# Mutations in a minibinder against a predicted amino acid aldolase or racemase

The target is a predicted amino acid aldolase or racemase from Armatimonadota.

Target sequence: MKYHALDTPALLVDRDRLEANLHNMAELTRCHGKMLRPHAKTHKTPEIAQMQLAAGAVGLTVAKLGEAEVFAEAGCTDIFIANQIVGEQKLERLVRLARQCTLRVGVDSLEVAVPLSEAARRAGVRVGVRLEVDTGLHRAGVRTKEEAIALAHALAKLPNLELDGIFTYEGHLYQANSDQERAIAIARMSETLADLRESLVRQGFAISVTSVGSTPGARFTAPVPGLDELRCGVYVFNDRMQVARGAPKESCALTVLTTVISVRPDGRVIVDAGTKALASDKPFADQTMGEVLEDTSLRFVAASEEHGHLQAEGGTRLRVGDKVRIVPNHACTCVNLHERMYVVKGEEVEDVWEIRARGKFL

Starting binder sequence: SEFEELLEKFLEKLKKNPEDFEKAFKEFLEEFMELLEKHKGDPSDWRRARRILYIAVIVFRVVLEEQKRKR

Co-folded model of the target and the binder:
């Protein structure tokens, strides 16, 4: 079946680009001696996770228990939930997962760690913990070395937990405007983490992993000594946000196929992909909602829930029933809207993958 | 440590005046060698010094490539 025959909107993945993206990240981390623990929140798809593991990933990173449950059921044996888990319902699910796979979670306070320790103790399991450090994003994480050291000592007194690492998320790099700014920010982050790790080791803690992870930072963090693990995610598909941050346009593997449903005399072209198919992300000053792959003179100027608005400069040959592919602004939010992705090689649909972790954010 | 302070000084110079990256790196290396001599008796200082030098080289290479694209 040719992908032009698919009903729309349809989420498409270019097989060759996907495989190249997976290979390139695996090689980047391998050649610098780093572990890759890719973040599955982007693709939410077990088939891609298996490809990542086959290429040498040490396990997966997930954002939520629901994702962990999907990937554990699919056979992943080593999962890091890069998040804090709070609440008795979540803790019951967490300890059940800990019997199924090697499981680690993030902690940044005793309010998080004490109930986790008690749940693990009651269930007779051990759970790995990694201490989250705020290195500039100002989301979660301890803010000072003194706080981190104090928390590490407190964690050591809690039963059934094992502190084996520190981690951060350098999401503030998305605000950097150049490779120089990214490299400088990463240098500062790396020294903060190295100094903390050295202090913890001097005090007797067995810190085996310093883990970081952003796609736009990966080519700068991979060569840095003292970092052990990268948790990149969006690299599998890339998107317009990644191209703006240095990814090659040719590495964009993810598109939404859409049908022209109206052509207006003023050059406006209406397509059947709106924000329910592409998400609402508008990170660019021009407010565009995506990029038309086949014809960059068509600007994606607006969207509502079920309609996309393309504007032609000086006219168009598009007709009602024609199909185009839209590169999304943000792959993670776009993927989560779809039940399945169509794997395409050239023009041929080779496979259909269920997005098994779609909507699994509990 | 004095090595971490030197790195920060280098990074600030690059942030302020990236076109002067060669001069900034030369100054970094000169001060780095002075600190190595000052601290030569402590193996933990050597490990830290190696890490700092390697990071400075990585940042220098990134700035070099970016400045070439602007020229």
């Amino acid at each position: 079946m040719k992908y032009h025959a698919l009903d729309t909107p349809a989420l498409l993945v270019d097989r060759d680009r996907l495989e190249a993206n997976l290979h390139n990240m695996a090689e980047l981390t391998r050649c610098h001696g780093k572990m890759l623990r890719p973040h599955a929140k982007t693709h939410k798809t077990p088939e891609i996770a298996q490809m990542q593991l086959a290429a040498g990933a040490v396990g997966l990173t997930v954002a939520k228990l629901g994702e962990a449950e999907v990937f554990a059921e699919a056979g992943c044996t080593d999962i890091f939930i890069a998040n804090q888990i709070v609440g008795e319902q979540k803790l019951e699910r967490l300890v059940r997962l800990a019997r199924q796979c090697t499981l680690r979670v993030g902690v940044d306070s005793l309010e998080v760690a004490v109930p986790l320790s008690e749940a693990a103790r009651r269930a007779g399991v051990r759970v790995g913990v990694r201490l989250e450090v705020d290195t500039g994003l100002h989301r979660a994480g301890v803010r000072t070395k003194e706080e981190a050291i104090a928390l590490a000592h407190a964690l050591a007194k809690l039963p059934n937990l094992e502190l084996d690492g520190i981690f951060t998320y350098e999401g503030h790099l998305y605000q950097a405007n150049s490779d120089q700014e990214r490299a400088i920010a990463i240098a500062r982050m790396s020294e903060t983490l190295a100094d903390l790790r050295e202090s913890l080791v001097r005090q007797g803690f067995a810190i085996s992993v310093t883990s970081v992870g952003s796609t736009p930072g990966a080519r700068f963090t991979a060569p840095v000594p003292g970092l052990d693990e990268l948790r990149c995610g969006v690299y599998v598909f890339n998107d317009r946000m990644q191209v703006a941050r240095g990814a090659p346009k040719e590495s964009c593997a993810l598109t939404v196929l859409t049908t022209v449903i109206s052509v207006r005399p003023d050059g406006r072209v209406i397509v059947d992909a709106g924000t329910k198919a592409l998400a609402s992300d508008k990170p660019f000053a021009d407010q565009t909602m995506g990029e038309v792959l086949e014809d960059t003179s068509l600007r994606f100027v607006a969207a509502s829930e079920e309609h996309g608005h393309l504007q032609a400069e000086g006219g168009t040959r598009l007709r009602v029933g024609d199909k185009v592919r839209i590169v999304p602004n943000h792959a993670c939010t776009c993927v989560n809207l779809h039940e399945r992705m169509y794997v395409v090689k050239g023009e041929e649909v080779e496979d259909v993958w269920e997005i098994r972790a779609r909507g699994k954010f509990l | 440590s004095e090595f971490e302070e030197l790195l920060e000084k280098f990074l600030e110079k690059l942030k302020k005046n990236p076109e002067d990256f060669e001069k900034a790196f030369k100054e970094f290396l000169e001060e780095f060698m002075e600190l190595l001599e000052k601290h030569k008796g402590d193996p933990s200082d050597w490990r830290r010094a190696r890490r700092i030098l390697y990071i400075a080289v990585i940042v220098f290479r990134v700035v070099l490539e970016e400045q070439k694209r602007k020229r």

All structures and binding effects described here are computed predictions, with no experimental measurement behind them.

## 1. Arg69 to Lys

Mutating binder Arg69 to Lys leaves predicted binding about the same as in the parent, the best design so far. In helix 3, arginine forms a salt bridge with target Asp179, which the shorter lysine scarcely reaches. Binder Glu66 also loses its hydrogen bond to the backbone of target Gln180, so neither contact appears decisive. Arg69 stays.

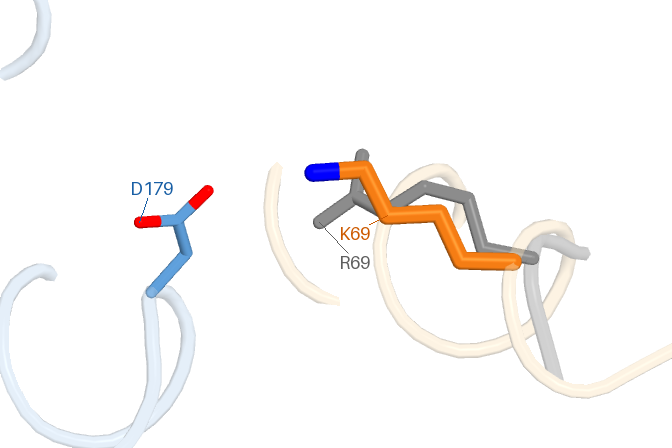
Binder Arg69 to Lys beside target Asp179, with the old side chain gray, the new one orange and the target residue blue. The close-ups each come from a single predicted structure, whose polar contacts are dashed; the text follows the consensus of the predictions, so the two can differ.

## 2. Pro18 to Asp

Pro18 to Asp, in a binder loop, is predicted to be harmless. Proline rests against target Gln180, whereas aspartate makes no lasting contact. Binder Lys15 gains packing against target Ile184, which may offset the loss. The parent is kept.

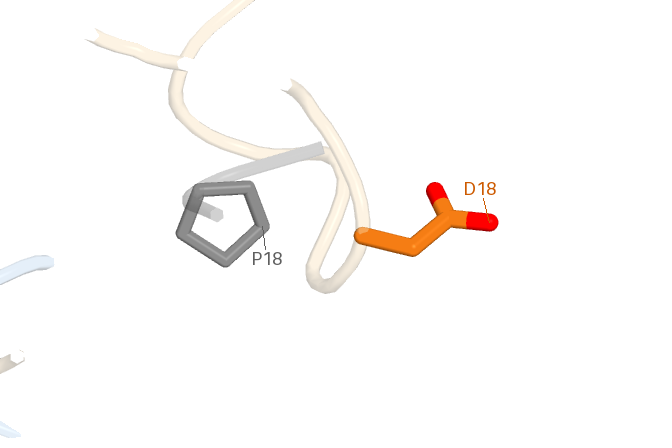
Binder Pro18 to Asp, with the old binder overlaid on the new pose and no target residue near enough to draw.

## 3. Arg48 to Gln and Arg51 to Met

With Arg48 to Gln and Arg51 to Met in helix 3, predicted binding is weaker. In the parent, Arg48 pairs with target Glu198, though near the like-charged target Arg202, while Arg51 pairs with target Glu191 and touches Ala194. Removing these salt bridges plausibly explains the result, but the mutant cannot be placed reliably and neither mutation is tested alone. Both arginines stay.

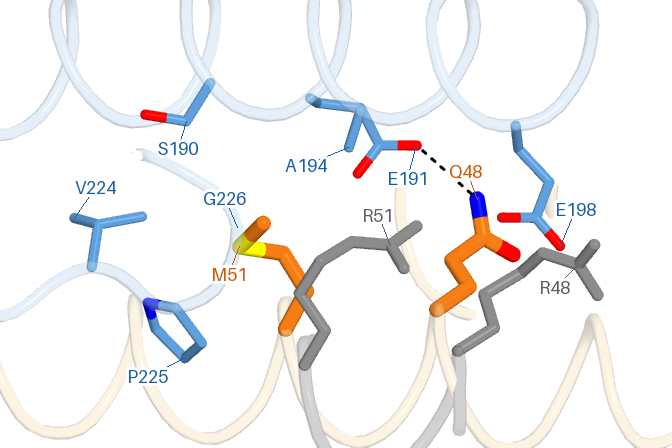
Binder Arg48 to Gln and Arg51 to Met, with target residues including Glu191, Ala194 and Glu198.

## 4. Leu14 to Tyr

Leu14 to Tyr, in helix 1, is predicted to weaken binding. Leucine hydrogen-bonds to target Gln180 through its backbone, which tyrosine could also do. The bulky ring may be hard to accommodate, but the mutant's pose is too uncertain to establish a cause. Leu14 is retained.

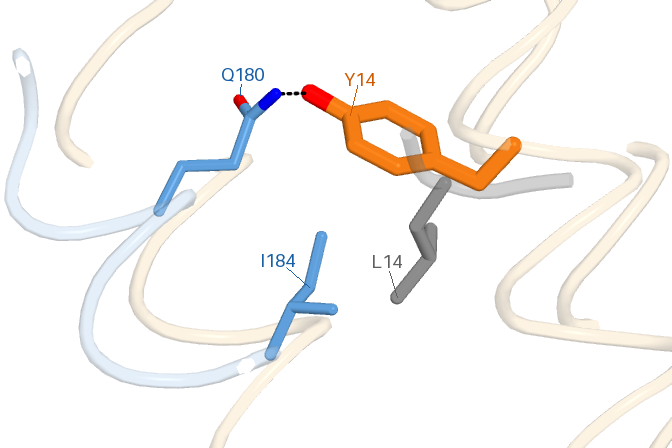
Binder Leu14 to Tyr, with target Gln180 and Ile184.

## 5. Ile55 to Leu

The Ile55 to Leu mutant is predicted to bind more tightly. This helix 3 residue keeps its packing against target Ala187 and Val224 and now reaches Glu191. Binder Glu4 also gains packing with Glu191, while binder Ile58 loses target Pro223. Leucine matches isoleucine in size but branches farther from the backbone, suggesting a better fit of shape. This mutant becomes the parent.

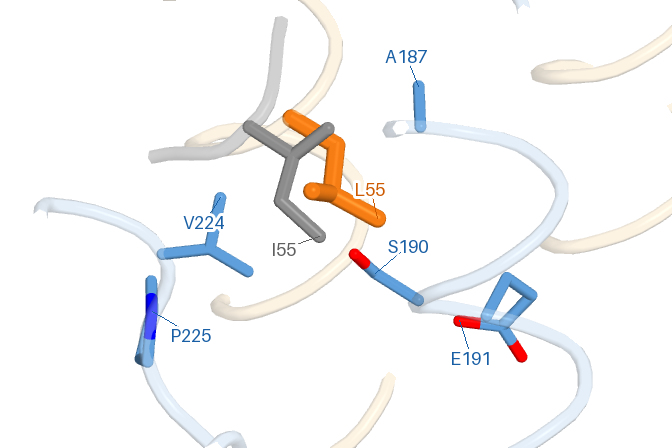
Binder Ile55 to Leu, with target Ala187, Ser190, Glu191, Val224 and Pro225.

## 6. Ile52 to Arg and Ile58 to Leu

Together, Ile52 to Arg and Ile58 to Leu in helix 3 are predicted to be harmful. Arg52 preserves packing against target Glu191 and adds a salt bridge, while binder Glu4 loses contact with that glutamate. Ile58 lies against target Val224, but Leu58 only grazes Phe220, Pro223 and Val224. Looser packing may outweigh the added charge pair, though the effects cannot be separated. Neither mutation is kept.

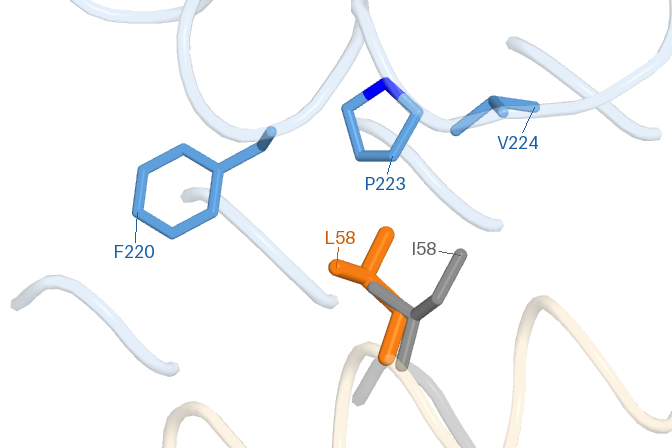
Binder Ile58 to Leu, with target Phe220, Pro223 and Val224.

## 7. Leu7 to Asn and Tyr54 to Leu

The mutant combining Leu7 to Asn in helix 1 with Tyr54 to Leu in helix 3 is inferior by the score. Asn7 gives up a faint contact with target Glu191, while Leu54 still meets target Pro225. Elsewhere, binder Leu11, Pro18 and Arg48 lose their respective contacts with target Ala187, Gln180 and Glu198. These scattered losses suggest a shift in how the binder sits. The parent stands.

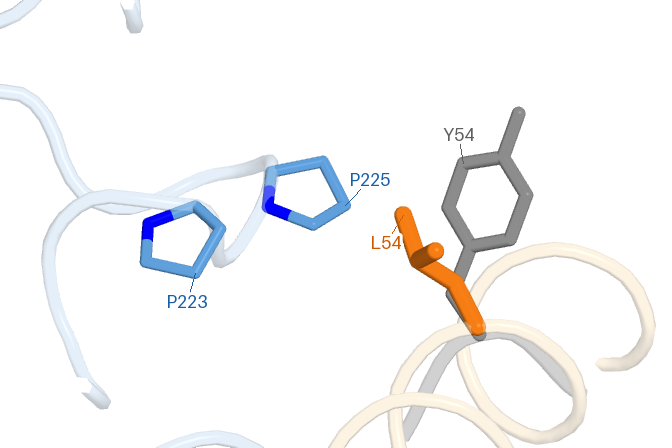
Binder Tyr54 to Leu, with target Pro223 and Pro225.

## 8. Ser44 to Asp and Val63 to Thr

Ser44 to Asp and Val63 to Thr, both in helix 3, are jointly predicted to strengthen binding. Ser44 has no stable target partner, whereas Asp44 forms a salt bridge with target Arg202. Threonine preserves valine's packing against target Gln180 and adds a hydrogen bond, as its similar shape and hydroxyl allow. Binder Leu55 gains contact with target Ser190, although binder Pro18 and Ile58 lose packing. Either mutation could supply the benefit, and both are carried forward.

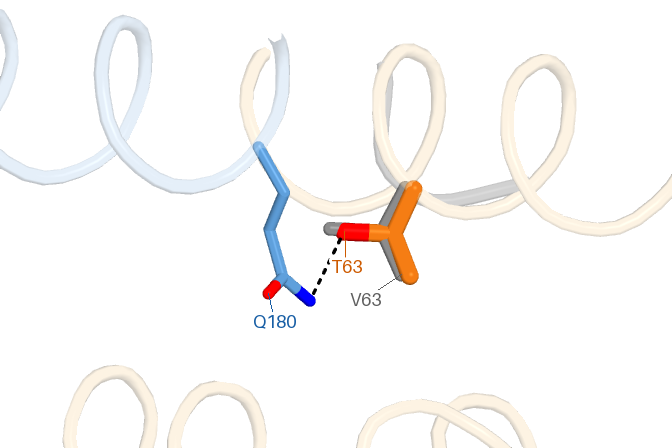
Binder Val63 to Thr, with target Gln180.

## 9. Tyr54 to Ser and Leu55 to Gly

Tyr54 to Ser with Leu55 to Gly makes predicted binding far weaker. Ser54 still touches target Pro225 but lacks tyrosine's hydrogen bond to the target Pro223 backbone. Gly55 abandons leucine's packing against target Ala187, Ser190, Glu191 and Val224. The pair probably hollows out the interface, and glycine may also destabilize helix 3. Both are discarded.

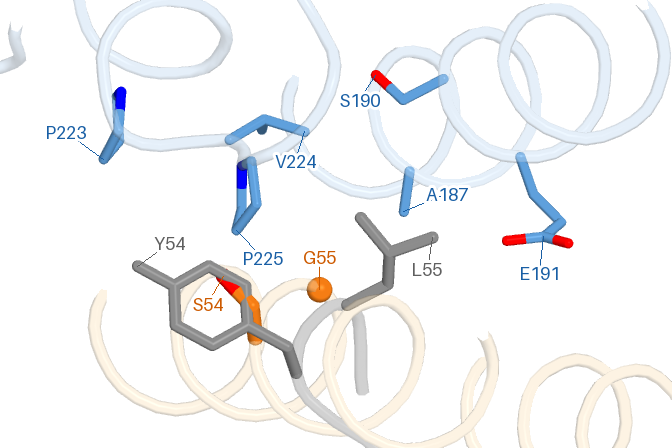
Binder Tyr54 to Ser and Leu55 to Gly, with target Ala187, Ser190, Glu191 and Pro223 through Pro225.

## 10. Leu14 to Glu and Leu55 to Phe

The mutant carrying Leu14 to Glu and Leu55 to Phe is predicted to bind much more weakly. The contacts do not explain this: Phe55 meets the same target residues as leucine, Glu14 turns a marginal contact with target Gln180 into a backbone hydrogen bond, and binder Tyr54 gains packing. An oversized ring or a poorly placed charge could be responsible. The parent is unchanged.

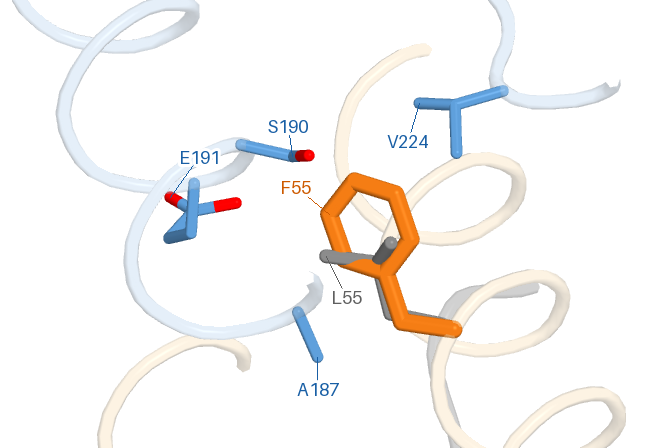
Binder Leu55 to Phe, with target Ala187, Ser190, Glu191 and Val224.

## 11. Glu12 to Asp

Shortening Glu12 to Asp in helix 1 has little effect on predicted binding. Both acids form a salt bridge with target Arg188, and binder Glu8 gains packing against that arginine. The charge pair seems to tolerate either length. Glu12 remains.

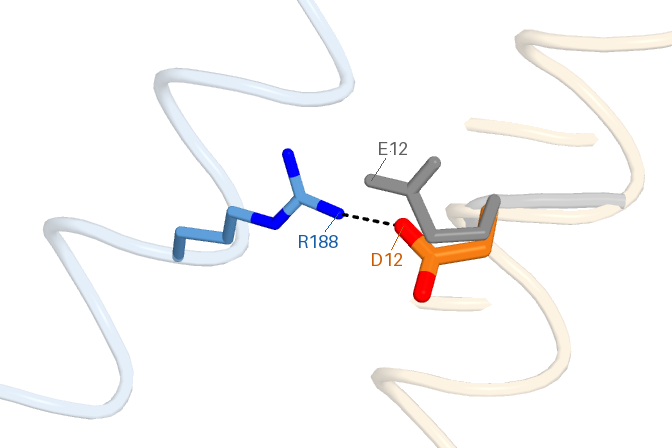
Binder Glu12 to Asp, with target Arg188.

## 12. Ile58 to Met

Ile58 to Met is predicted to be helpful. In this parent, isoleucine only brushes target Val224, whereas methionine settles against Ala183 and Ala187 on the target helix. Binder Tyr54 also gains packing with Val224. The long, flexible side chain probably reaches a nonpolar surface left accessible by the small alanines. Met58 joins the parent.

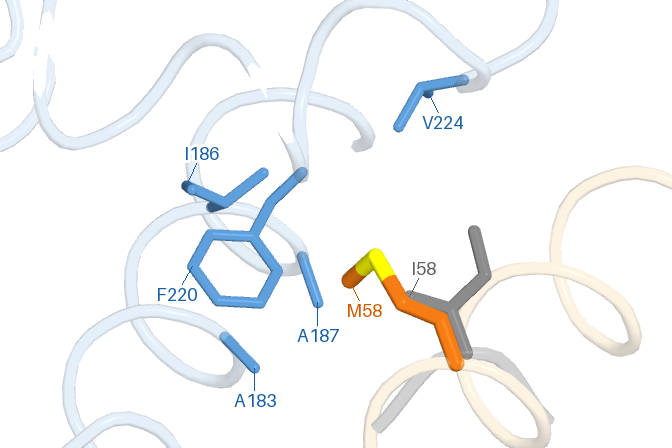
Binder Ile58 to Met, with target Ala183, Ile186, Ala187, Phe220 and Val224.

## 13. Glu4 to Gln and Trp46 to Met

With Glu4 to Gln in helix 1 and Trp46 to Met in helix 3, predicted binding is stronger. Glu4 holds a negative charge near target Glu191 and Asp195. Neutral glutamine hydrogen-bonds to both and keeps the packing against Glu191. Neither residue at binder position 46 has a persistent target contact. Relief of repulsion is a likely explanation, but an indirect contribution from Met46 cannot be excluded. Both are carried forward.

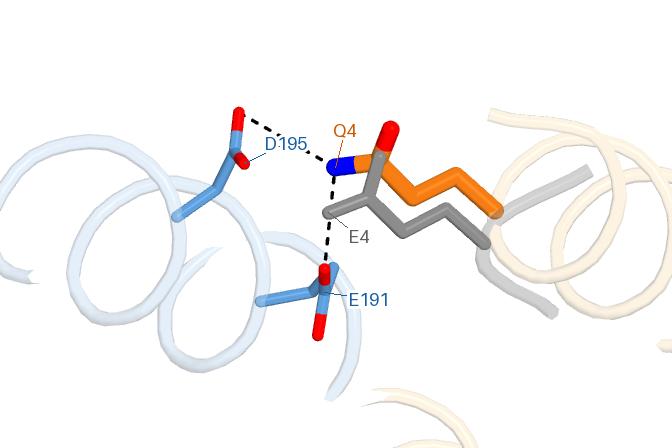
Binder Glu4 to Gln, with target Glu191 and Asp195.

## 14. Leu64 to Arg

The Leu64 to Arg mutant is comparable to the parent by the score. Neither side chain at this helix 3 position engages the target steadily. Binder Val62 gains packing with target Gln180, while binder Tyr54 and Arg69 lose their polar contacts with target Pro223 and Asp179, at no evident net cost. Leu64 stays.

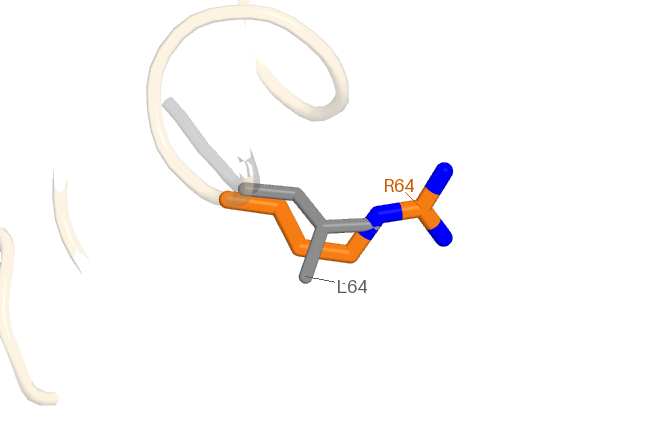
Binder Leu64 to Arg, with no target residue near enough to draw.

## 15. Leu14 to Val and Tyr54 to Phe

Leu14 to Val and Tyr54 to Phe are together predicted to be harmless. Val14 gains packing and a backbone hydrogen bond with target Gln180, although binder Thr63 loses its own hydrogen bond there. Phe54 lacks the hydroxyl that bonds to the target Pro223 backbone, but its ring covers Pro223, Val224 and Pro225. The ring may matter more than the hydroxyl, unless Val14 masks a loss. Neither is adopted.

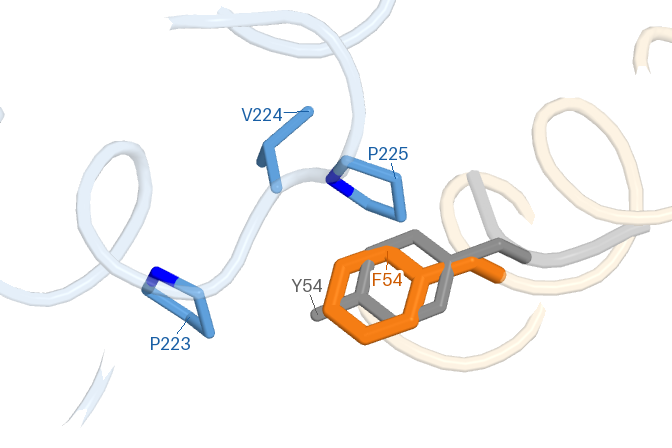
Binder Tyr54 to Phe, with target Pro223, Val224 and Pro225.

## The resulting design and what the target favors

The best design carries Glu4 to Gln, Ser44 to Asp, Trp46 to Met, Ile55 to Leu, Ile58 to Met and Val63 to Thr. It is predicted to bind far more tightly than the starting binder, and its interface is modelled with confidence.

Final binder sequence: SEFQELLEKFLEKLKKNPEDFEKAFKEFLEEFMELLEKHKGDPDDMRRARRILYLAVMVFRVTLEEQKRKR

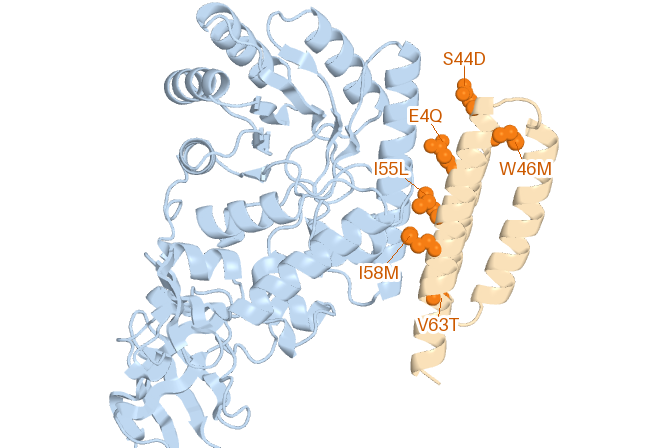
The whole final complex, with the target pale blue, the binder pale orange and side chains that differ from the start as orange spheres.

The predictions favor a nonpolar center over target Ala183, Ile184 and Ala187, supplied by binder Leu11, Leu55, Met58, Val59 and Val62. Leu55 and Met58 have the clearest support, since each helps as a single mutation. Beside them, an aromatic ring at binder position 54 appears to suit the target loop from Pro223 to Pro225.

Around this center, the predictions favor complementary polar groups. Binder Glu8 and Glu12 pair with target Arg188, and binder Arg51 with target Glu191 and Glu198. A neutral amide at binder position 4 bonds to target Glu191 and Asp195, while binder Thr63, Glu66 and Arg69 engage the target's Asp179 and Gln180 region. The salt bridges of binder Asp44 and Arg48 are absent from the final model, so their value is less certain.

The predictions argue against tyrosine at binder position 14. With less certainty, because the mutations come in pairs, they also disfavor an acid at position 4, glycine or phenylalanine at 55, loss of the ring at 54, and removal of both Arg48 and Arg51.